Stepwise substitutions in a nanobody against a DUF6916 protein

The target was a DUF6916 domain-containing protein from Pseudomonadota: MSAIPTHAELTESLGGLFTLTSQQGTAVQARLIGAPAGVPMDDDYVCYHALFELPLGVQLPQDNYRVDAPDGRAWMLFATPTRPQKNGAATLCIVIHTVKPAAQQPVESPQ

The starting nanobody, numbered sequentially rather than by an antibody scheme, was: QLQLVESGGGLVQAGGSLRLSCTASGFADIMGWFRQGPGKEREFVASIFSNGRTTYYADSVKGRFTISRDNAKNTLYLQMNSLKSEDTAVYYCAAREFIAVVNLTSPGQYSYWGKGTRVTVSS

Structure prediction before any mutation:
Amino acid sequence: MSAIPTHAELTESLGGLFTLTSQQGTAVQARLIGAPAGVPMDDDYVCYHALFELPLGVQLPQDNYRVDAPDGRAWMLFATPTRPQKNGAATLCIVIHTVKPAAQQPVESPQ
Amino acid sequence: QLQLVESGGGLVQAGGSLRLSCTASGFADIMGWFRQGPGKEREFVASIFSNGRTTYYADSVKGRFTISRDNAKNTLYLQMNSLKSEDTAVYYCAAREFIAVVNLTSPGQYSYWGKGTRVTVSS
């Protein structure tokens, strides 16, 4: 299953530098700064986020991005701008909402 | 300061394959291929980051061309399969140092260029 990252994969990559590439060919290195759990629609689903900090002075619009993890895994994911960091750095958030994996227990994201 | 030398160009029949090489005199964070066909502007073909896995392709070559690099030899490759007459061009190797943001498809974003190698695809 490689259409989306798992919550565990995101948690293991916290603090890592990902590459976000727009469909127009702009590539940006972004740091994964959070992977909090969200509220799923029901007990059959899990919801979690990937929160990326952009370099200072860089803003990216809401769009689909190719997201390359430091370990070489890659996904096409929809990202939206969210609240900037205290230092003014812009952020992008990807919301992942999916059916629970069989035989896998939920993992809570650290805050 | 970084020197780039392409090789591997030539004449090939449509449907055929060629492999281009570009030897760099040193390390570059991002390397890529551009091409300029007759009567056309120079256009982006493909790029690859230093990790050897993060790649980006122009739509016109996706599925037919494969970019790769060998960092131990400072060498960039372009495997070109299923060649078409519209692939006829001078192919240029390009490179740039790492920054946090880059437009991979813009020639002006690349600091170093080779002299090019000619590829002719005949019908």

All structures were computed, and all outcomes came from comparing those predictions rather than from measurement.

The first step built the V102T variant from the starting design, and it was predicted to be the weaker binder. V102 had formed a backbone-to-backbone hydrogen bond with target A27, whereas the variant could not be placed reliably on the target. Threonine has nearly the shape of valine but trades a methyl for a hydroxyl, so added polarity was a plausible cause. The starting sequence remained the working design.

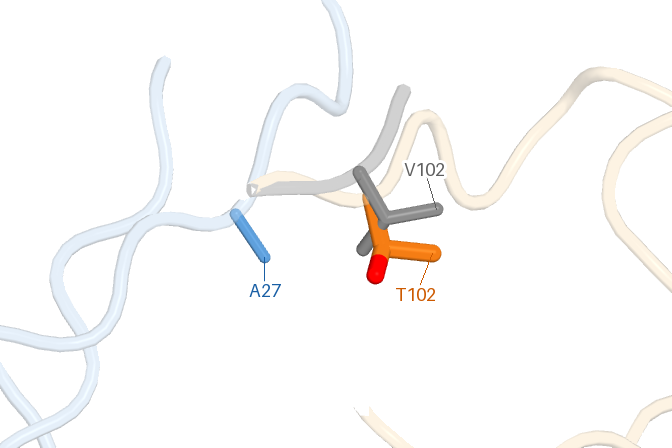
V102T beside target A27, with the old side chain in gray, the new one in orange and the target in blue. These views use one predicted model apiece and draw its polar contacts as dashes; the text counts only contacts that most of the models share.

With N103D, the modelled complex seemed more tightly bound. N103 had only grazed target Q24 and G25, and the aspartate made similarly faint contact with these and T26. The substitution added a negative charge at almost constant size, but the contacts did not explain the gain. N103D was carried forward.

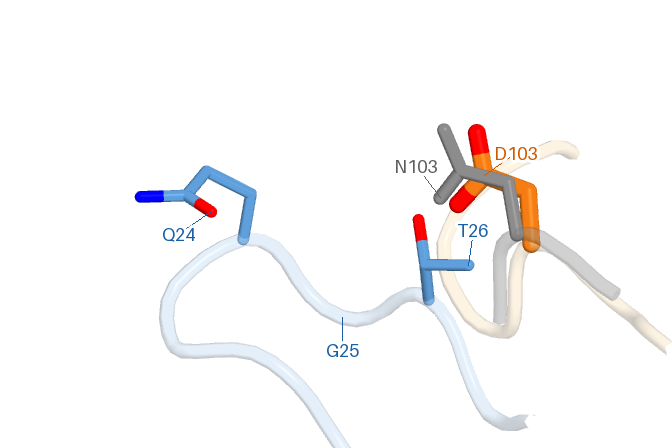
N103D near target Q24, G25 and T26.

Compared with the working design, the binder carrying Y56H/L104V showed a large loss of predicted affinity. Y56 had rested against target T21 and G25 and hydrogen-bonded to the backbone of Q23 and G25. L104 had paired its backbone with target G25 and leaned on A27. With both side chains shortened, no dependable binding arrangement emerged. This step could not apportion the loss, and both substitutions were dropped.

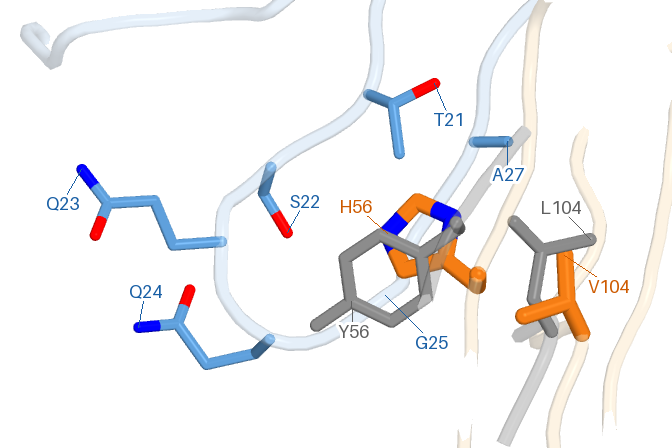
Y56H/L104V with target T21, S22, Q23, Q24, G25 and A27.

R96M appeared to render the binder more potent at binding its target in the model. Neither the arginine nor the methionine made a lasting target contact, so any benefit of exchanging a positive charge for a nonpolar side chain was presumably indirect. R96M joined N103D in the working design.

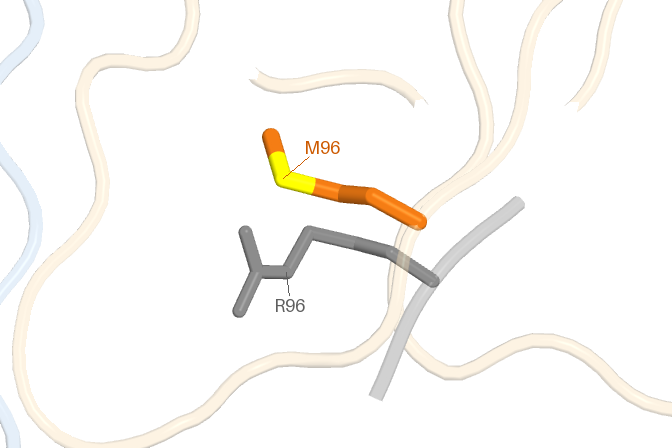
R96M, with no target residue close enough to be drawn.

According to the prediction, the V102S/D103T variant bound far worse than the working design. S102 preserved the backbone bond to target A27, and T103 brushed target G25 and T26 where the aspartate had brushed G25. These small differences did not account for the drop. Losing a nonpolar side chain, a charge or both may have mattered, and the pair was discarded.

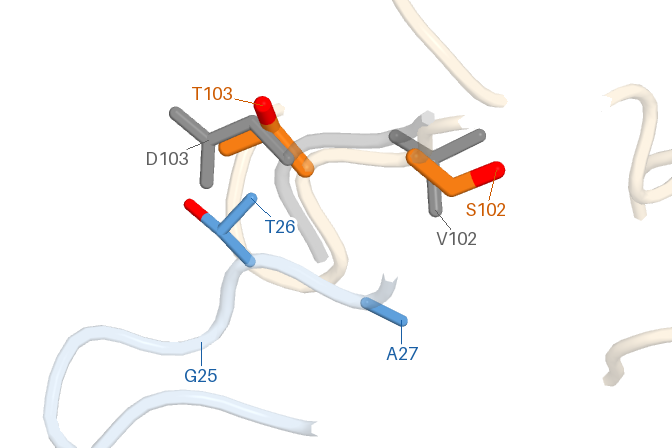
V102S/D103T alongside target G25, T26 and A27.

The V102M variant was expected to bind more weakly than the working design. Methionine kept the backbone bond to target A27 and also pressed against that residue. However, binder F49 lost its contact with A27, and binder F98 lost contact with target T19 and A27. The longer side chain may have crowded its neighbours off a shared surface, so valine stayed.

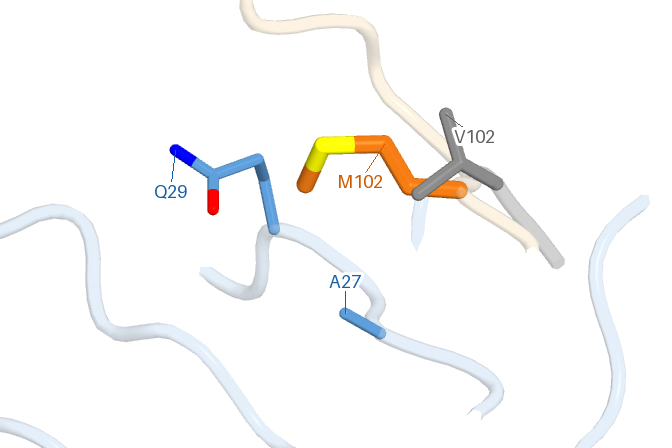
V102M with target A27 and Q29.

The reversion D103N, built next from the working design, was computed to bind neither more strongly nor more weakly. Both residues merely skimmed target G25. The earlier advantage of aspartate was thus not evident in a binder that now carried M96, and the contacts offered no reason why. D103 was retained.

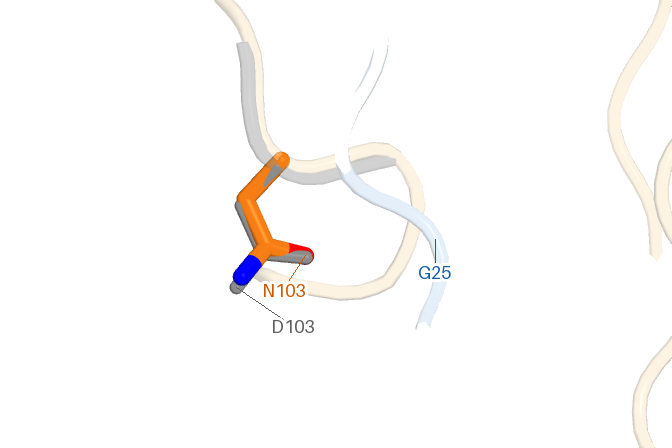
D103N next to target G25.

With F49H, the predicted complex seemed much more loosely bound. F49 had lain against target T19 and A27, but the histidine variant had no trustworthy placement on the target. A more polar ring may have been hard to accommodate among the residues then surrounding it. The working design kept F49.

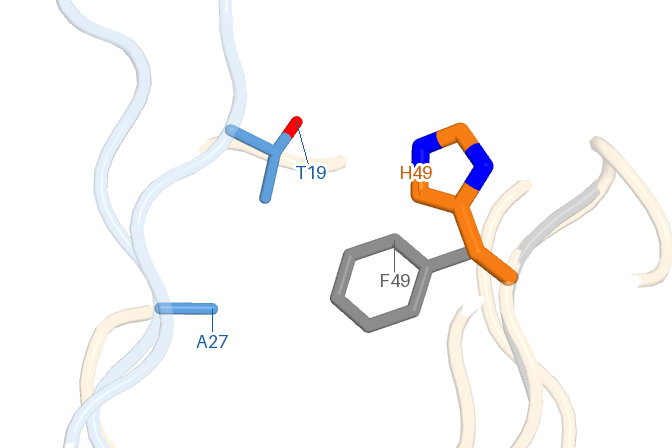
F49H laid onto the earlier design's pose, with target T19 and A27.

Relative to the working design, the binder carrying T54S showed essentially no change in predicted affinity. T54 had both touched and hydrogen-bonded to target D68, while serine kept only the bond. Both side chains offer a hydroxyl suited to an aspartate partner, which suggested that threonine's extra methyl contributed little here. T54 stayed.

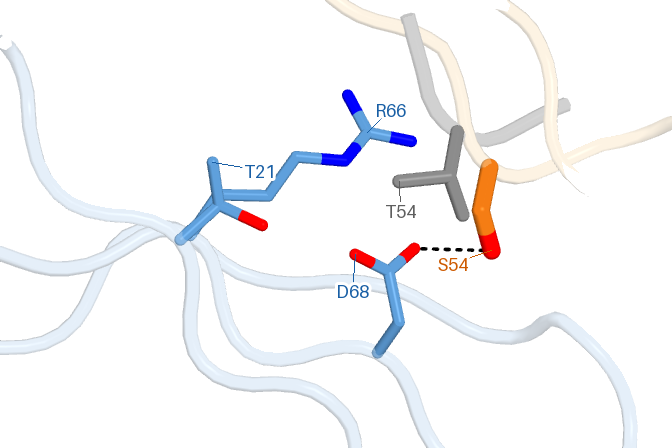
T54S with target T21, R66 and D68.

R53S appeared to leave the binder about equally potent at binding in the model. Serine gave up the arginine's contact with target G72, but the hydrogen bond to target R66 survived because it came from the binder's backbone. The long, charged side chain therefore seemed dispensable, though with no gain the substitution was not adopted.

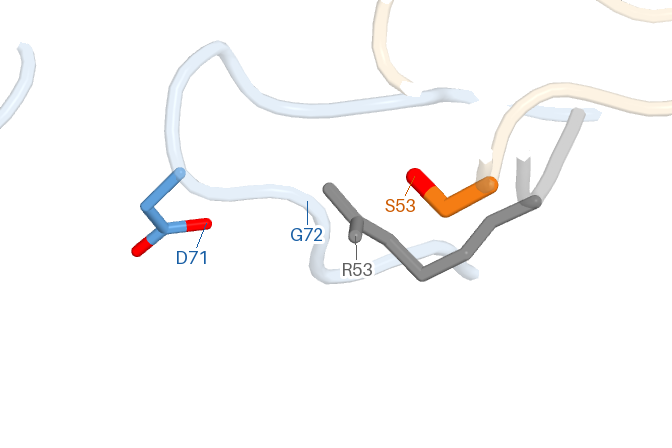
R53S near target D71 and G72.

By the prediction, the T105F variant bound worse than the working design. T105 had scarcely reached target Q24 and G25, and phenylalanine settled against both. Meanwhile, binder Y56 exchanged its bonds to the backbone of target Q23 and G25 for a bond to T21 and contact with R66, and binder F49 lost target A27. The bulky ring seemed to win local contact at the cost of a better arrangement nearby, and it was set aside.

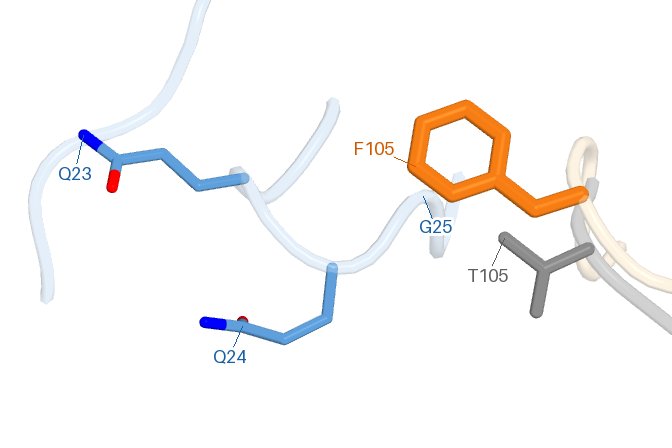
T105F beside target Q23, Q24 and G25.

L104V on its own was expected to bind far more weakly than the working design. Leucine had covered target G25 and A27 while bonding to G25 through the backbone, and the valine variant found no convincing fit. These small target residues may require leucine's longer reach. This substitution alone could therefore produce a loss like that of Y56H/L104V, and L104 was kept.

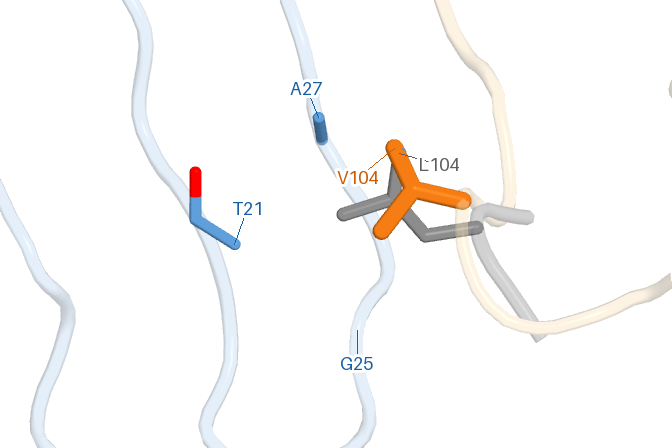
L104V with target T21, G25 and A27.

The Y56Q variant was built from the working design and was predicted to be much the weaker binder. Tyrosine had nestled against target Q23 and G25 and hydrogen-bonded to their backbone, whereas glutamine made only glancing contacts from target T21 to G25. Glutamine can also donate hydrogen bonds, so the likely advantage of tyrosine was a rigid ring that supplied packing and held its hydroxyl in place. Y56 remained.

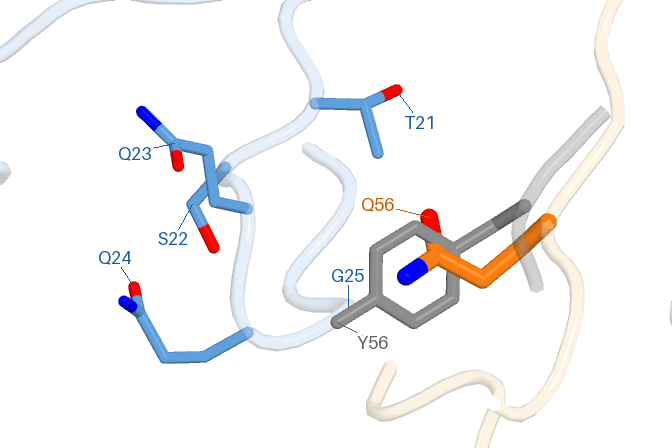
Y56Q along target residues T21 to G25.

With A100G/V101A, the computed complex seemed more tightly bound. G100 lost alanine's contact with target P55 but kept the backbone bonds to target Q29, and A101 still reached target V28 and V58. Binder F98 gained a backbone hydrogen bond to Q29. Less bulk or more flexibility may have let the loop settle better, although neither substitution could be credited alone. Both entered the working design.

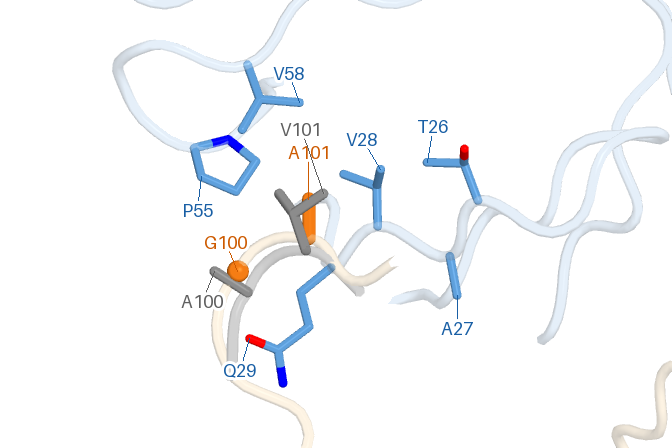
A100G/V101A with target T26 to Q29, P55 and V58.

Against this working design, the binder carrying G100F showed a loss of predicted affinity. Phenylalanine restored contact with target P55 and kept the backbone bonds to target Q29, but binder F98 lost its new bond to Q29. Touching P55 seemed to be worth less than a small, flexible residue at this point in the loop. Glycine stayed.

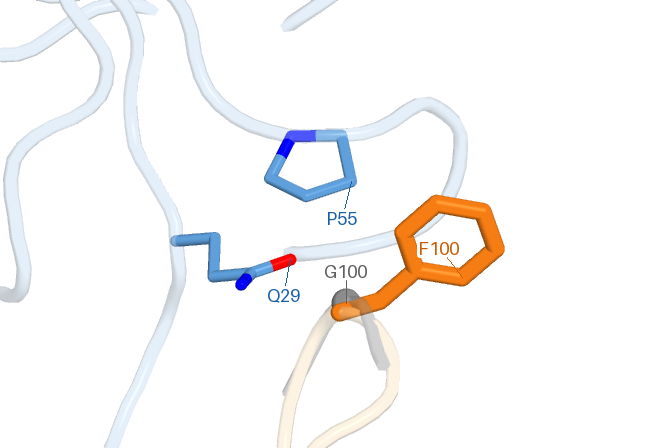
G100F with target Q29 and P55.

F49H, tried again on the updated working design, appeared to leave predicted binding about equally strong. Histidine held on to target T19 but not A27. Elsewhere, binder Y56 stopped resting on target Q23, and binder F98 and G100 each lost a backbone bond to target Q29. The contacts did not explain this tolerance, but the contrast with the earlier attempt suggested that A100G/V101A had reduced the reliance on F49. Histidine was not adopted.

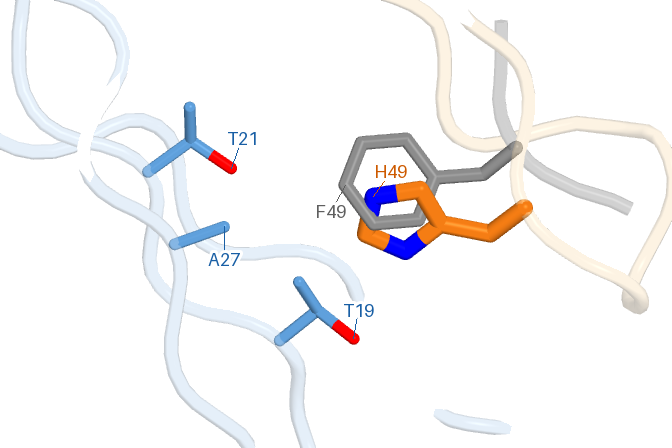
F49H with target T19, T21 and A27.

According to the prediction, the F49V variant bound better than the working design. Valine gave up the ring's contacts with target T19 and A27 and made no stable ones of its own. Instead, binder T54 shifted its packing from target D68 to T19, binder V102 closed onto A27, and binder R53 bonded to the backbone of target A69. Although binder F98 and G100 each lost a backbone bond to target Q29, the smaller side chain may have let its neighbours fit better. F49V was carried forward.

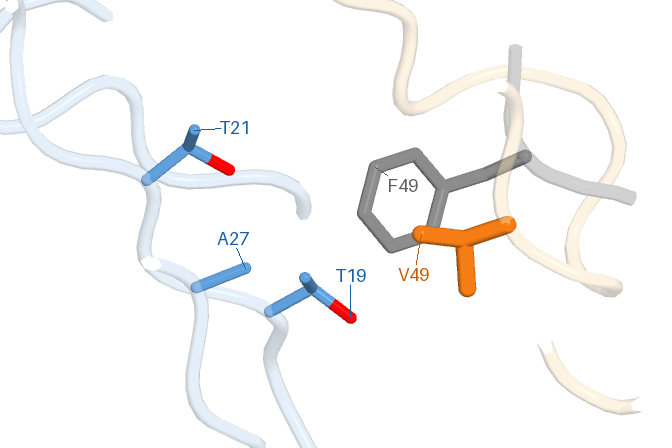
F49V with target T19, T21 and A27.

The best design overall combined F49V/R96M/A100G/V101A/N103D. It had a confidently modelled interface and was predicted to bind far better than the start. Its sequence was: QLQLVESGGGLVQAGGSLRLSCTASGFADIMGWFRQGPGKEREFVASIVSNGRTTYYADSVKGRFTISRDNAKNTLYLQMNSLKSEDTAVYYCAAMEFIGAVDLTSPGQYSYWGKGTRVTVSS

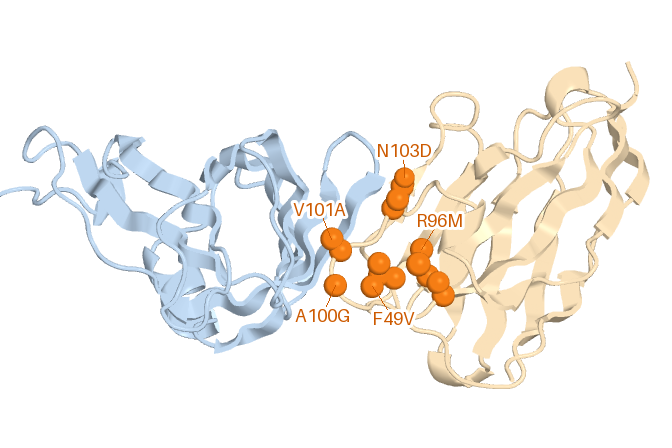
The whole final complex, with the target in pale blue, the binder in pale orange and the side chains that differ from the start as orange spheres.

Taken together, the predictions favored a binder that paired its backbone with the target strand running from G25 to Q29. Binder V102 bonded to target A27 and binder L104 to target G25, with a compact nonpolar side chain preferred at 102 and the longer leucine at 104. Tyrosine at binder position 56 supplied packing and hydrogen bonding around target Q23 to G25. Binder F98 spread over target T19 and A27 to Q29, though it was never varied. Binder R53 and T54 added hydrogen bonds around target R66 to P70, and each tolerated serine when tested.

Around this core, the predictions favored small side chains in the binder: glycine and alanine together at 100 and 101 and, in that setting, valine at 49. They also preferred methionine at 96 and, less consistently, aspartate at 103, for reasons the contacts did not reveal. They disfavored polarity or extra length at 102, shortening L104, replacing Y56 with a smaller polar residue, and placing phenylalanine at 100 or 105, where new contacts came at the expense of existing ones.